# Side-chain changes in a minibinder against Brucella invasion protein B homolog

The binder covered a stretch of β-strands and adjoining loops on the invasion protein B homolog BruAb1_0366 from Brucella abortus biovar 1, where exposed valines and leucines lay among charged and polar side chains.

Target sequence: ASLPGGASTLQETYQDWTVSCQSQKDTTACVMRQEQSSAQTGQRVLTAELRNVAGGKVDGVLLMPFGLDLAKGASLKIDDTAGPNLTFSTCLPQGCLAPVSFDAKQVAALKSGTNINVTTTALSPSQPVAFKISLKGFGAALDRIQALTK

Starting 80-residue binder: GKYTLTIFPFRDENGKPVVALILEDEDGTYYAAPPFVPEDDKERKEKVLWLVQLFRRWFGDDLEVKIEAEDEDEYEDFLN

The two are predicted to dock like this:
């Protein structure tokens, strides 16, 4: 598939999600992304970058701030329904990466849900740290990516 | 500082497509992640293109990207 008008790039916003696509040769790659910043500091505190993959699945990465107890990973819930548990893979200068995968059943929950609730643990002092990833516009963004990459 | 991302699309010992990546800073510090395992070759190409754009978004002008593949023609123009 190609992008509208034969463009090599596309960016569209669906409520809290931004769809970004790049097309090169016969390959088109699209992502849906959300970046959250602290209201107090203005600094980026979480970035989600998610992709449509075969079988109705979604995968990608979360980039989370430094200072977390990486050995304890991250626990996700889609609203109140259990989601995947994540292991941090590495830390980059911009933050620490946790790969994420959602199966087709979880994707259905994402499309009908309100938030992904991410629970982590601060390293010192050791205490829970929570993040919310809004699902407003998630379904529309995913549907758009699927249409663009068909 | 300046960073170099090298993306390695290859096949594992069972012939399955894999994408590995290594980030290096100008001081020689390496940041590596476990390889990604796409479902098929089409998804591997899509993942490589996504990774190029992801890291360019995160690092801006401070990033050089390389793709080191057995079939370099497969990824021609991905860095344009």
């Amino acid at each position: 598939a190609s992008l509208p008008g034969g463009a090599s790039t596309l960016q569209e916003t669906y409520q809290d999600w931004t769809v970004s696509c790049q097309s090169q040769k016969d390959t088109t790659a699209c992502v849906m992304r959300q970046e959250q910043s602290s209201a107090q500091t203005g600094q980026r505190v979480l970035t989600a970058e998610l992709r449509n993959v075969a079988g109705g699945k979604v995968d990608g990465v979360l980039l989370m701030p430094f200072g977390l107890d990486l050995a304890k990973g991250a626990s996700l819930k889609i609203d109140d329904t259990a989601g995947p548990n994540l292991t941090f893979s590495t830390c980059l200068p911009q933050g620490c990466l946790a790969p994420v995968s959602f199966d087709a059943k979880q994707v259905a929950a994402l499309k009908s849900g309100t938030n992904i609730n991410v629970t982590t643990t601060a390293l010192s002092p050791s205490q829970p740290v929570a993040f919310k990833i809004s699902l407003k516009g998630f379904g529309a963004a995913l549907d758009r990516i699927q249409a663009l990459t068909k | 500082g300046k960073y170099t991302l090298t993306i390695f699309p290859f096949r594992d010992e069972n012939g399955k497509p894999v994408v590995a990546l290594i980030l290096e800073d100008e001081d020689g510090t390496y940041y590596a992640a476990p390889p990604f395992v796409p479902e098929d070759d089409k998804e591997r190409k899509e993942k490589v293109l996504w990774l190029v754009q992801l890291f360019r978004r995160w690092f801006g002008d401070d990033l050089e990207v390389k793709i080191e593949a057995e079939d370099e023609d497969e990824y021609e123009d991905f860095l344009n």

The binder's first helix supplied most of the interface, setting W50 against target V31, R51 and V61, and W58 against target V61, L63, L92 and L97. All structures and binding outcomes here came from computation, not experiment. Each mutant was compared with its parent, the best design at that point.

## The helix and the central strands

The F36W/Q53M mutant ranked far better and became the parent. Binder Q53 had touched target Q22, whereas the flexible, nonpolar methionine also reached S20, C21 and A29. Neither residue at binder position 36 made steady contact, which pointed toward methionine, although the mutations were not separated.

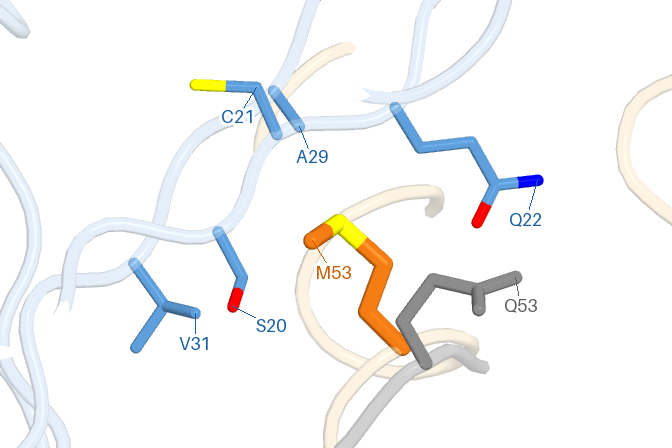
Q53M near target S20, C21, Q22 and A29, with the old side chain gray, the new one orange and target residues blue. These views use one predicted model apiece and draw its polar contacts as dashes; a bond that most other predictions lack is treated as absent in the text.

V52I with W58L was predicted to diminish binding. Binder W58 had hydrogen-bonded to target E49 and rested against V61, L92 and L97; leucine made only a backbone hydrogen bond to Q94. Binder position 52 had no steady contact, making the lost ring the likelier cause.

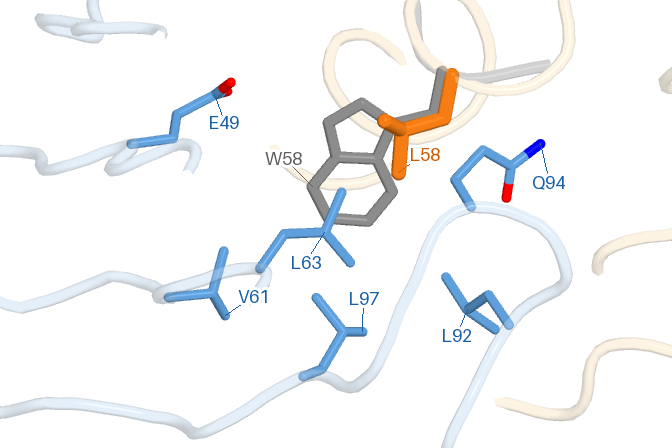
W58L beside target E49, V61, L92 and Q94.

W50N/L54Y/E76Q ranked far worse. In the parent, W50 and L54 had shared target V31, and E76 had paired with target K25. The mutant could not be placed reliably, leaving no new contacts to interpret.

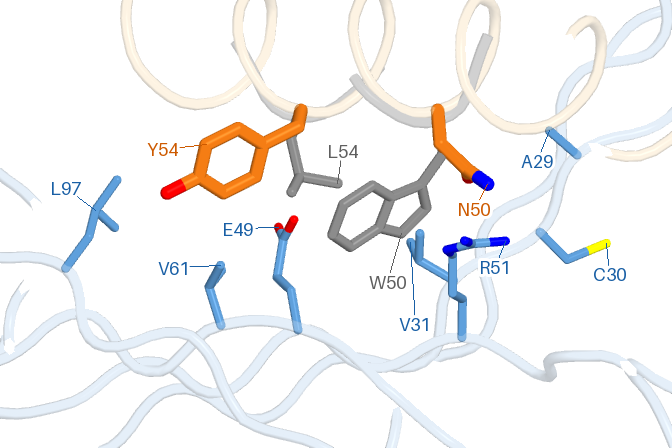
W50N and L54Y near target V31, E49 and R51.

The Y31Q/K45Q/F59L mutant was expected to be a much weaker binder. Position 31 lost target L92, position 45 traded a salt bridge with target D26 for a hydrogen bond to T27, and position 59 shifted from target P93 and Q94 to L92. Lost aromatic coverage and lost charge pairing may both have contributed.

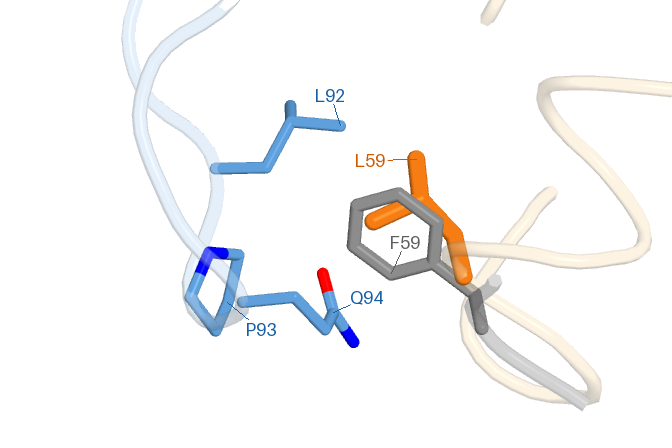
F59L at target L92, P93 and Q94.

K47D/W50V/F78A left the ranking essentially unchanged and was not retained. Aspartate replaced a like-charge encounter with target R51 by a salt bridge. Valine kept target V31 but lost R51 and G60, while alanine exchanged packing against target Q24 and T27 for a backbone hydrogen bond to Q22. Gains and losses may have cancelled.

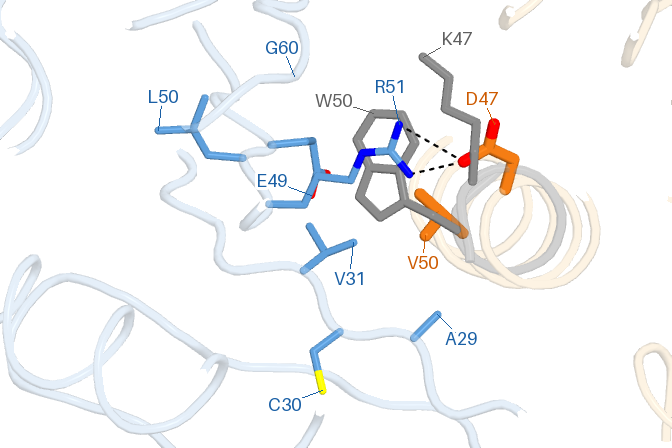
W50V and K47D near target V31, R51 and G60.

Y3F together with L54R was predicted to diminish binding sharply. Binder position 3 still met target P93, but position 54 moved from target V31 and E49 to V61. Placing a charge among valines was the more plausible penalty.

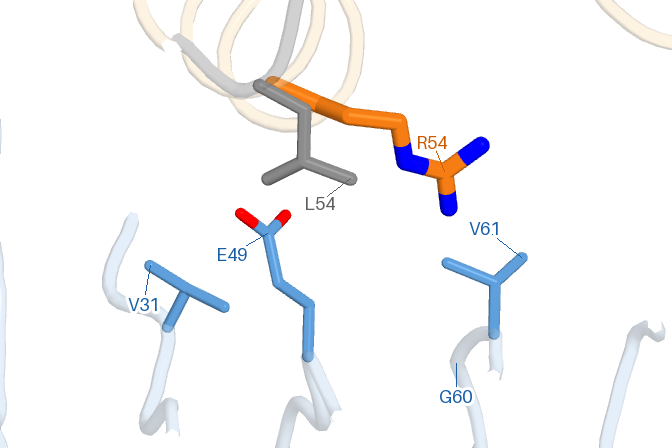
L54R among target V31, E49 and V61.

W58F ranked about level with the parent, which was kept. Phenylalanine lost target V61 and the hydrogen bond to E49, but held L92 and L97 and added L63. A smaller aromatic ring apparently sufficed for this leucine-rich patch.

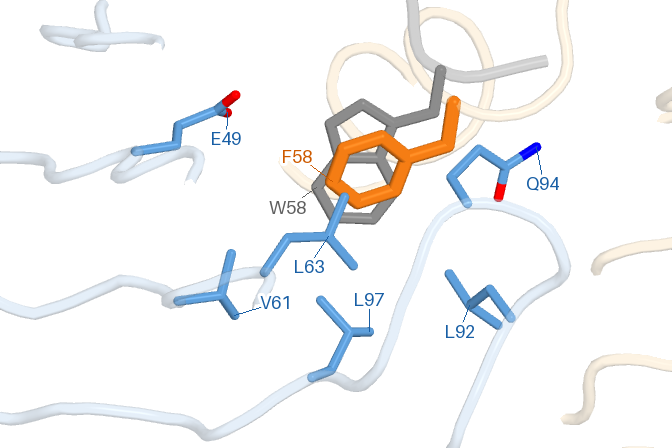
W58F beside target E49, L63, L92 and L97.

K47W probably ranked worse. It removed a positive charge near target R51, but tryptophan only grazed the arginine against which lysine had lain. Relieving repulsion with a bulky ring seemed insufficient.

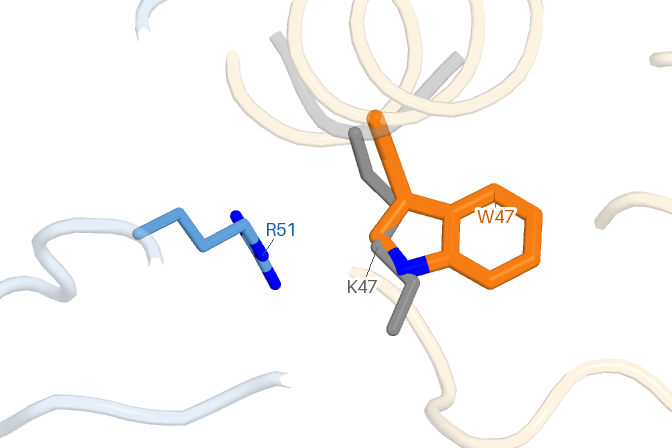
K47W next to target R51.

## The binder loops and the adjoining helix face

A32P was predicted to boost binding and was carried forward. Alanine had made no steady contact, whereas the proline backbone hydrogen-bonded to target S89. Binder E39 and E43 also engaged target A54, and binder K42 reached target T149. Proline restricts backbone rotation and may have favored a better-fitting loop shape.

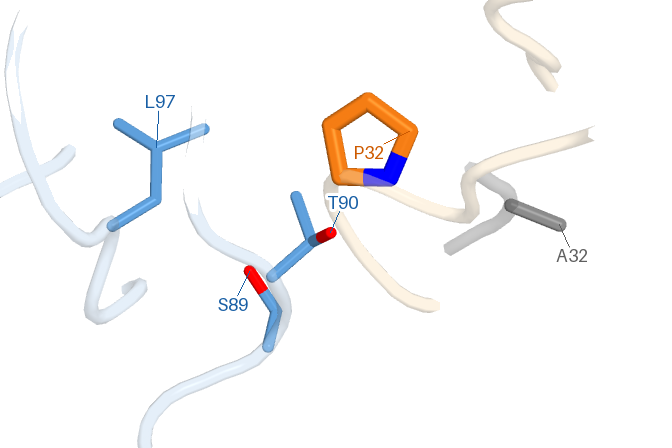
A32P near target S89 and T90, with the old binder laid onto the new pose.

E39L/W50Q ranked far worse. Binder position 39 stayed against target A54. Glutamine preserved contact with target V31 and R51, lost G60, and added hydrogen bonds to R51 and the C30 backbone. Those bonds perhaps could not repay burying an amide in place of a broad hydrophobic ring.

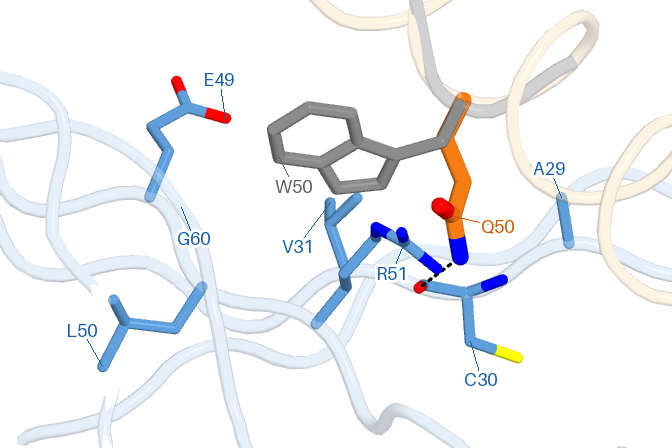
W50Q among target C30, V31 and R51.

Combining Y3I and E43F was expected to give a weaker binder. Isoleucine lost the tyrosine's contact with target P93. Phenylalanine lay against target V53 and A54 but gave up glutamate's hydrogen bond to the A54 backbone. Either loss could have mattered.

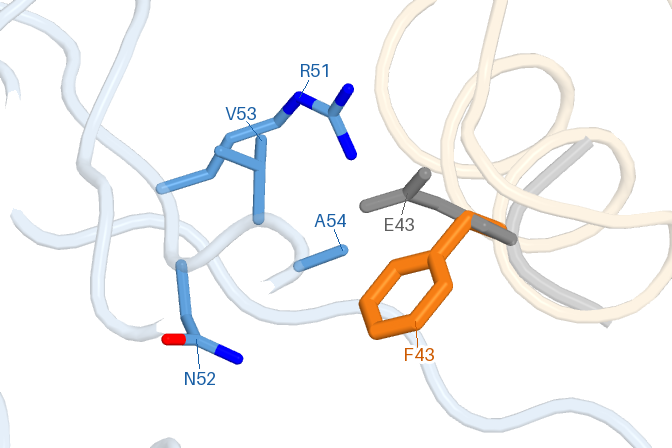
E43F beside target V53 and A54.

Y30P/F78Y was predicted to diminish binding greatly. Binder Y30 had only brushed target T90, and proline made no steady contact; binder Y78 kept target Q24 and hydrogen-bonded to T27. Contacts with target S89, A54 and T149 were lost elsewhere, suggesting that proline at this position distorted the loop.

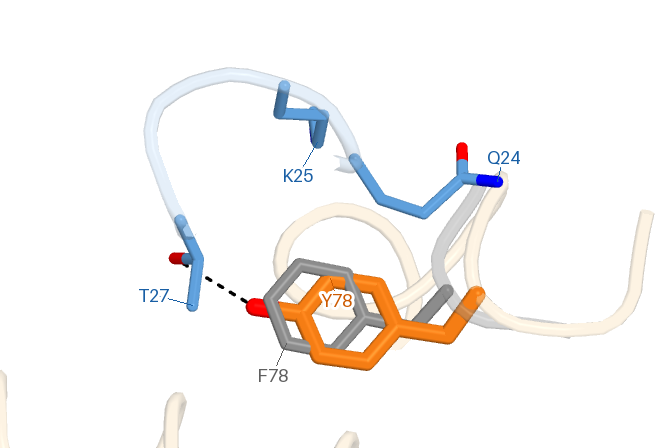
F78Y near target Q24, K25 and T27.

The Y30I/W58L mutant ranked worse. Isoleucine lost the marginal contact with target T90. Leucine kept a backbone hydrogen bond to target Q94 but surrendered E49, V61, L92 and L97. Binder P32 also lost its bond to target S89, so either site might have been responsible.

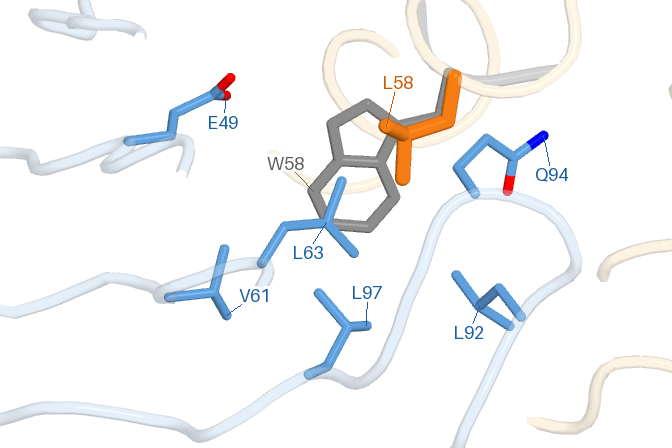
W58L near target E49, L92, Q94 and L97.

P38A/E46Q/W58L ranked slightly better and became the parent. Binder E46 had skimmed the surface, whereas glutamine, whose amide can donate hydrogen bonds, bonded to the backbones of target T28 and T149. Binder position 38 made no steady contact, and L58 again shed the tryptophan's packing. The new bonds may have offset that loss, though no mutation was isolated.

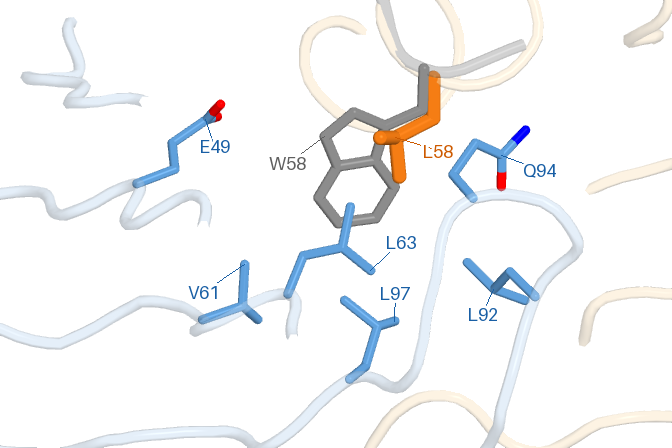
W58L with target V61, L92, Q94 and L97.

## The charged patches and the interface rim

W36Y was expected to yield a weaker binder. By this stage, binder W36 hydrogen-bonded to target D59, while tyrosine scarcely reached R51, V53 or D59. Both side chains can donate a hydrogen bond, so the indole's size and geometry probably mattered.

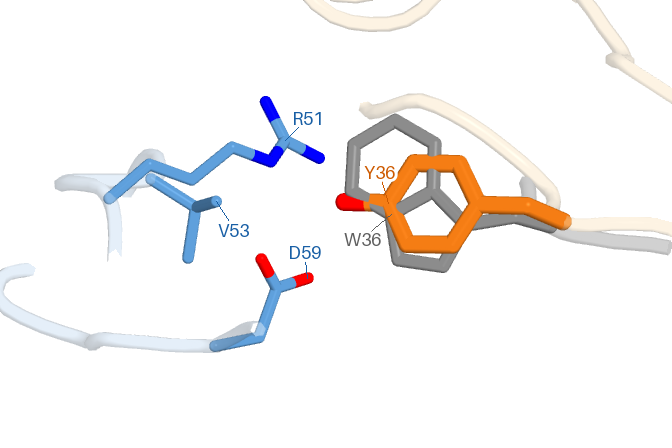
W36Y near target R51, V53 and D59.

L23V/R57D/D77L ranked worse. Binder R57 had formed a salt bridge with target E49 while lying near the like-charged R33; aspartate merely reversed which neighbor attracted and which repelled. Binder position 23 remained marginal, and L77 gained contacts with target Q24 and K25. Polar links to target D26 and T28 were lost elsewhere, leaving the cause unresolved.

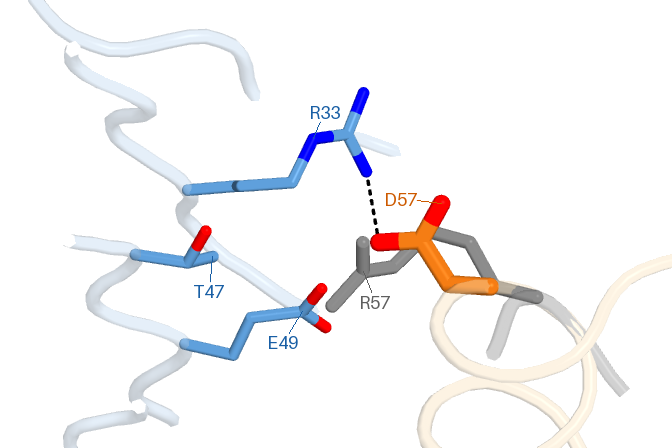
R57D beside target R33 and E49.

K45Y made little difference to predicted binding and was not kept. Tyrosine remained against target T27 and replaced the salt bridge to D26 with a hydrogen bond to Q24, apparently an even exchange.

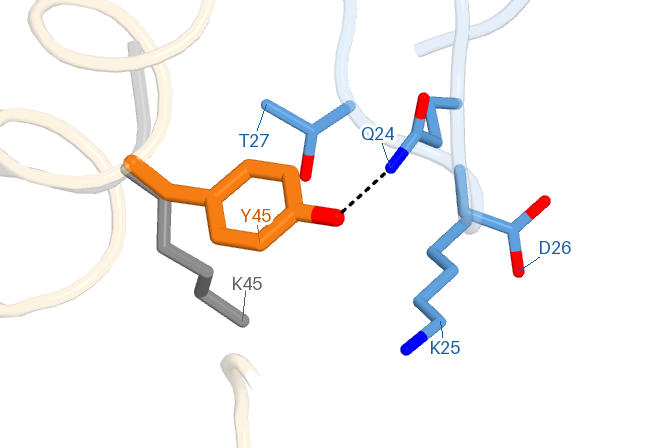
K45Y near target Q24, D26 and T27.

V37K/K47T was predicted to boost binding slightly, and both mutations were retained. Threonine stayed against target R51 and replaced lysine's like-charge encounter with a hydrogen bond, a plausible benefit of a small, neutral hydroxyl side chain. Binder W36 also settled against target D59 and G60. Binder position 37 made no steady contact, but an indirect contribution was not excluded.

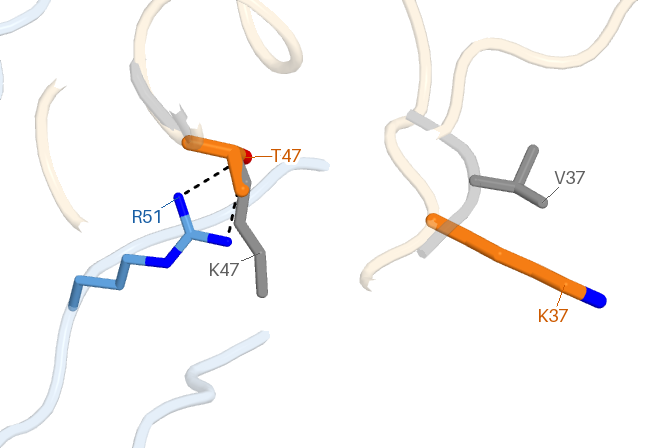
K47T and V37K with target R51.

The P34L/F59Y mutant ranked worse. Leucine kept target S89 and added a backbone hydrogen bond to it; tyrosine hydrogen-bonded to target Q94 but lost L92 and P93. Binder W36 also lost packing against target D59, G60 and V61. The reduced packing may have outweighed the new bonds.

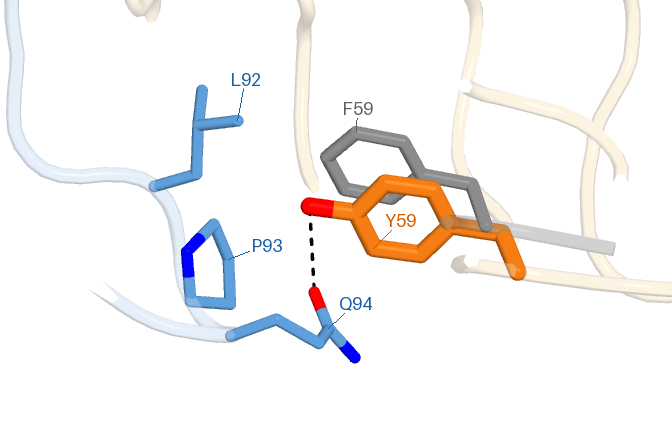
F59Y at target L92, P93 and Q94.

## The whole interface

The best design carried A32P, F36W, V37K, P38A, E46Q, K47T, Q53M and W58L. It ranked far better than the starting binder, and its interface was predicted with confidence.

Final sequence: GKYTLTIFPFRDENGKPVVALILEDEDGTYYPAPPWKAEDDKERKQTVLWLVMLFRRLFGDDLEVKIEAEDEDEYEDFLN

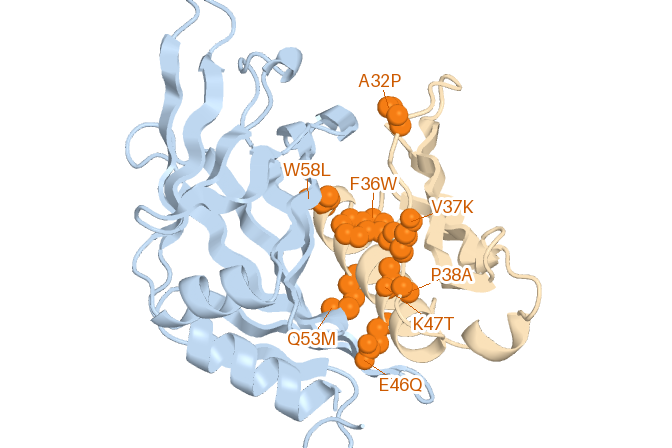
The final complex, with the target pale blue, the binder pale orange and side chains differing from the start as orange spheres.

The predictions favored a nonpolar helix face across the target's strands, with binder W50 and L54 over the patch formed by target V31 and V61, and binder M53 beside target C21, Q22 and A29. Binder F59 covered the target's L92 to Q94 segment. Binder position 58 accepted tryptophan or phenylalanine, while leucine came out ahead only alongside P38A and E46Q.

Around this core, single mutations supported proline at binder position 32 and tryptophan at 36. Combined mutations suggested neutral hydrogen-bonding side chains at 46 and 47, facing the target backbone and target R51, and binder position 45 tolerated lysine or tyrosine. The predictions disfavored designs with amides at binder position 50, arginine or tyrosine at 54, replacements of Y30 or F59, and probably tryptophan at 47. Most of these cautions rested on combined mutations, but together they suggested that extra hydrogen bonds seldom repaid lost hydrophobic packing.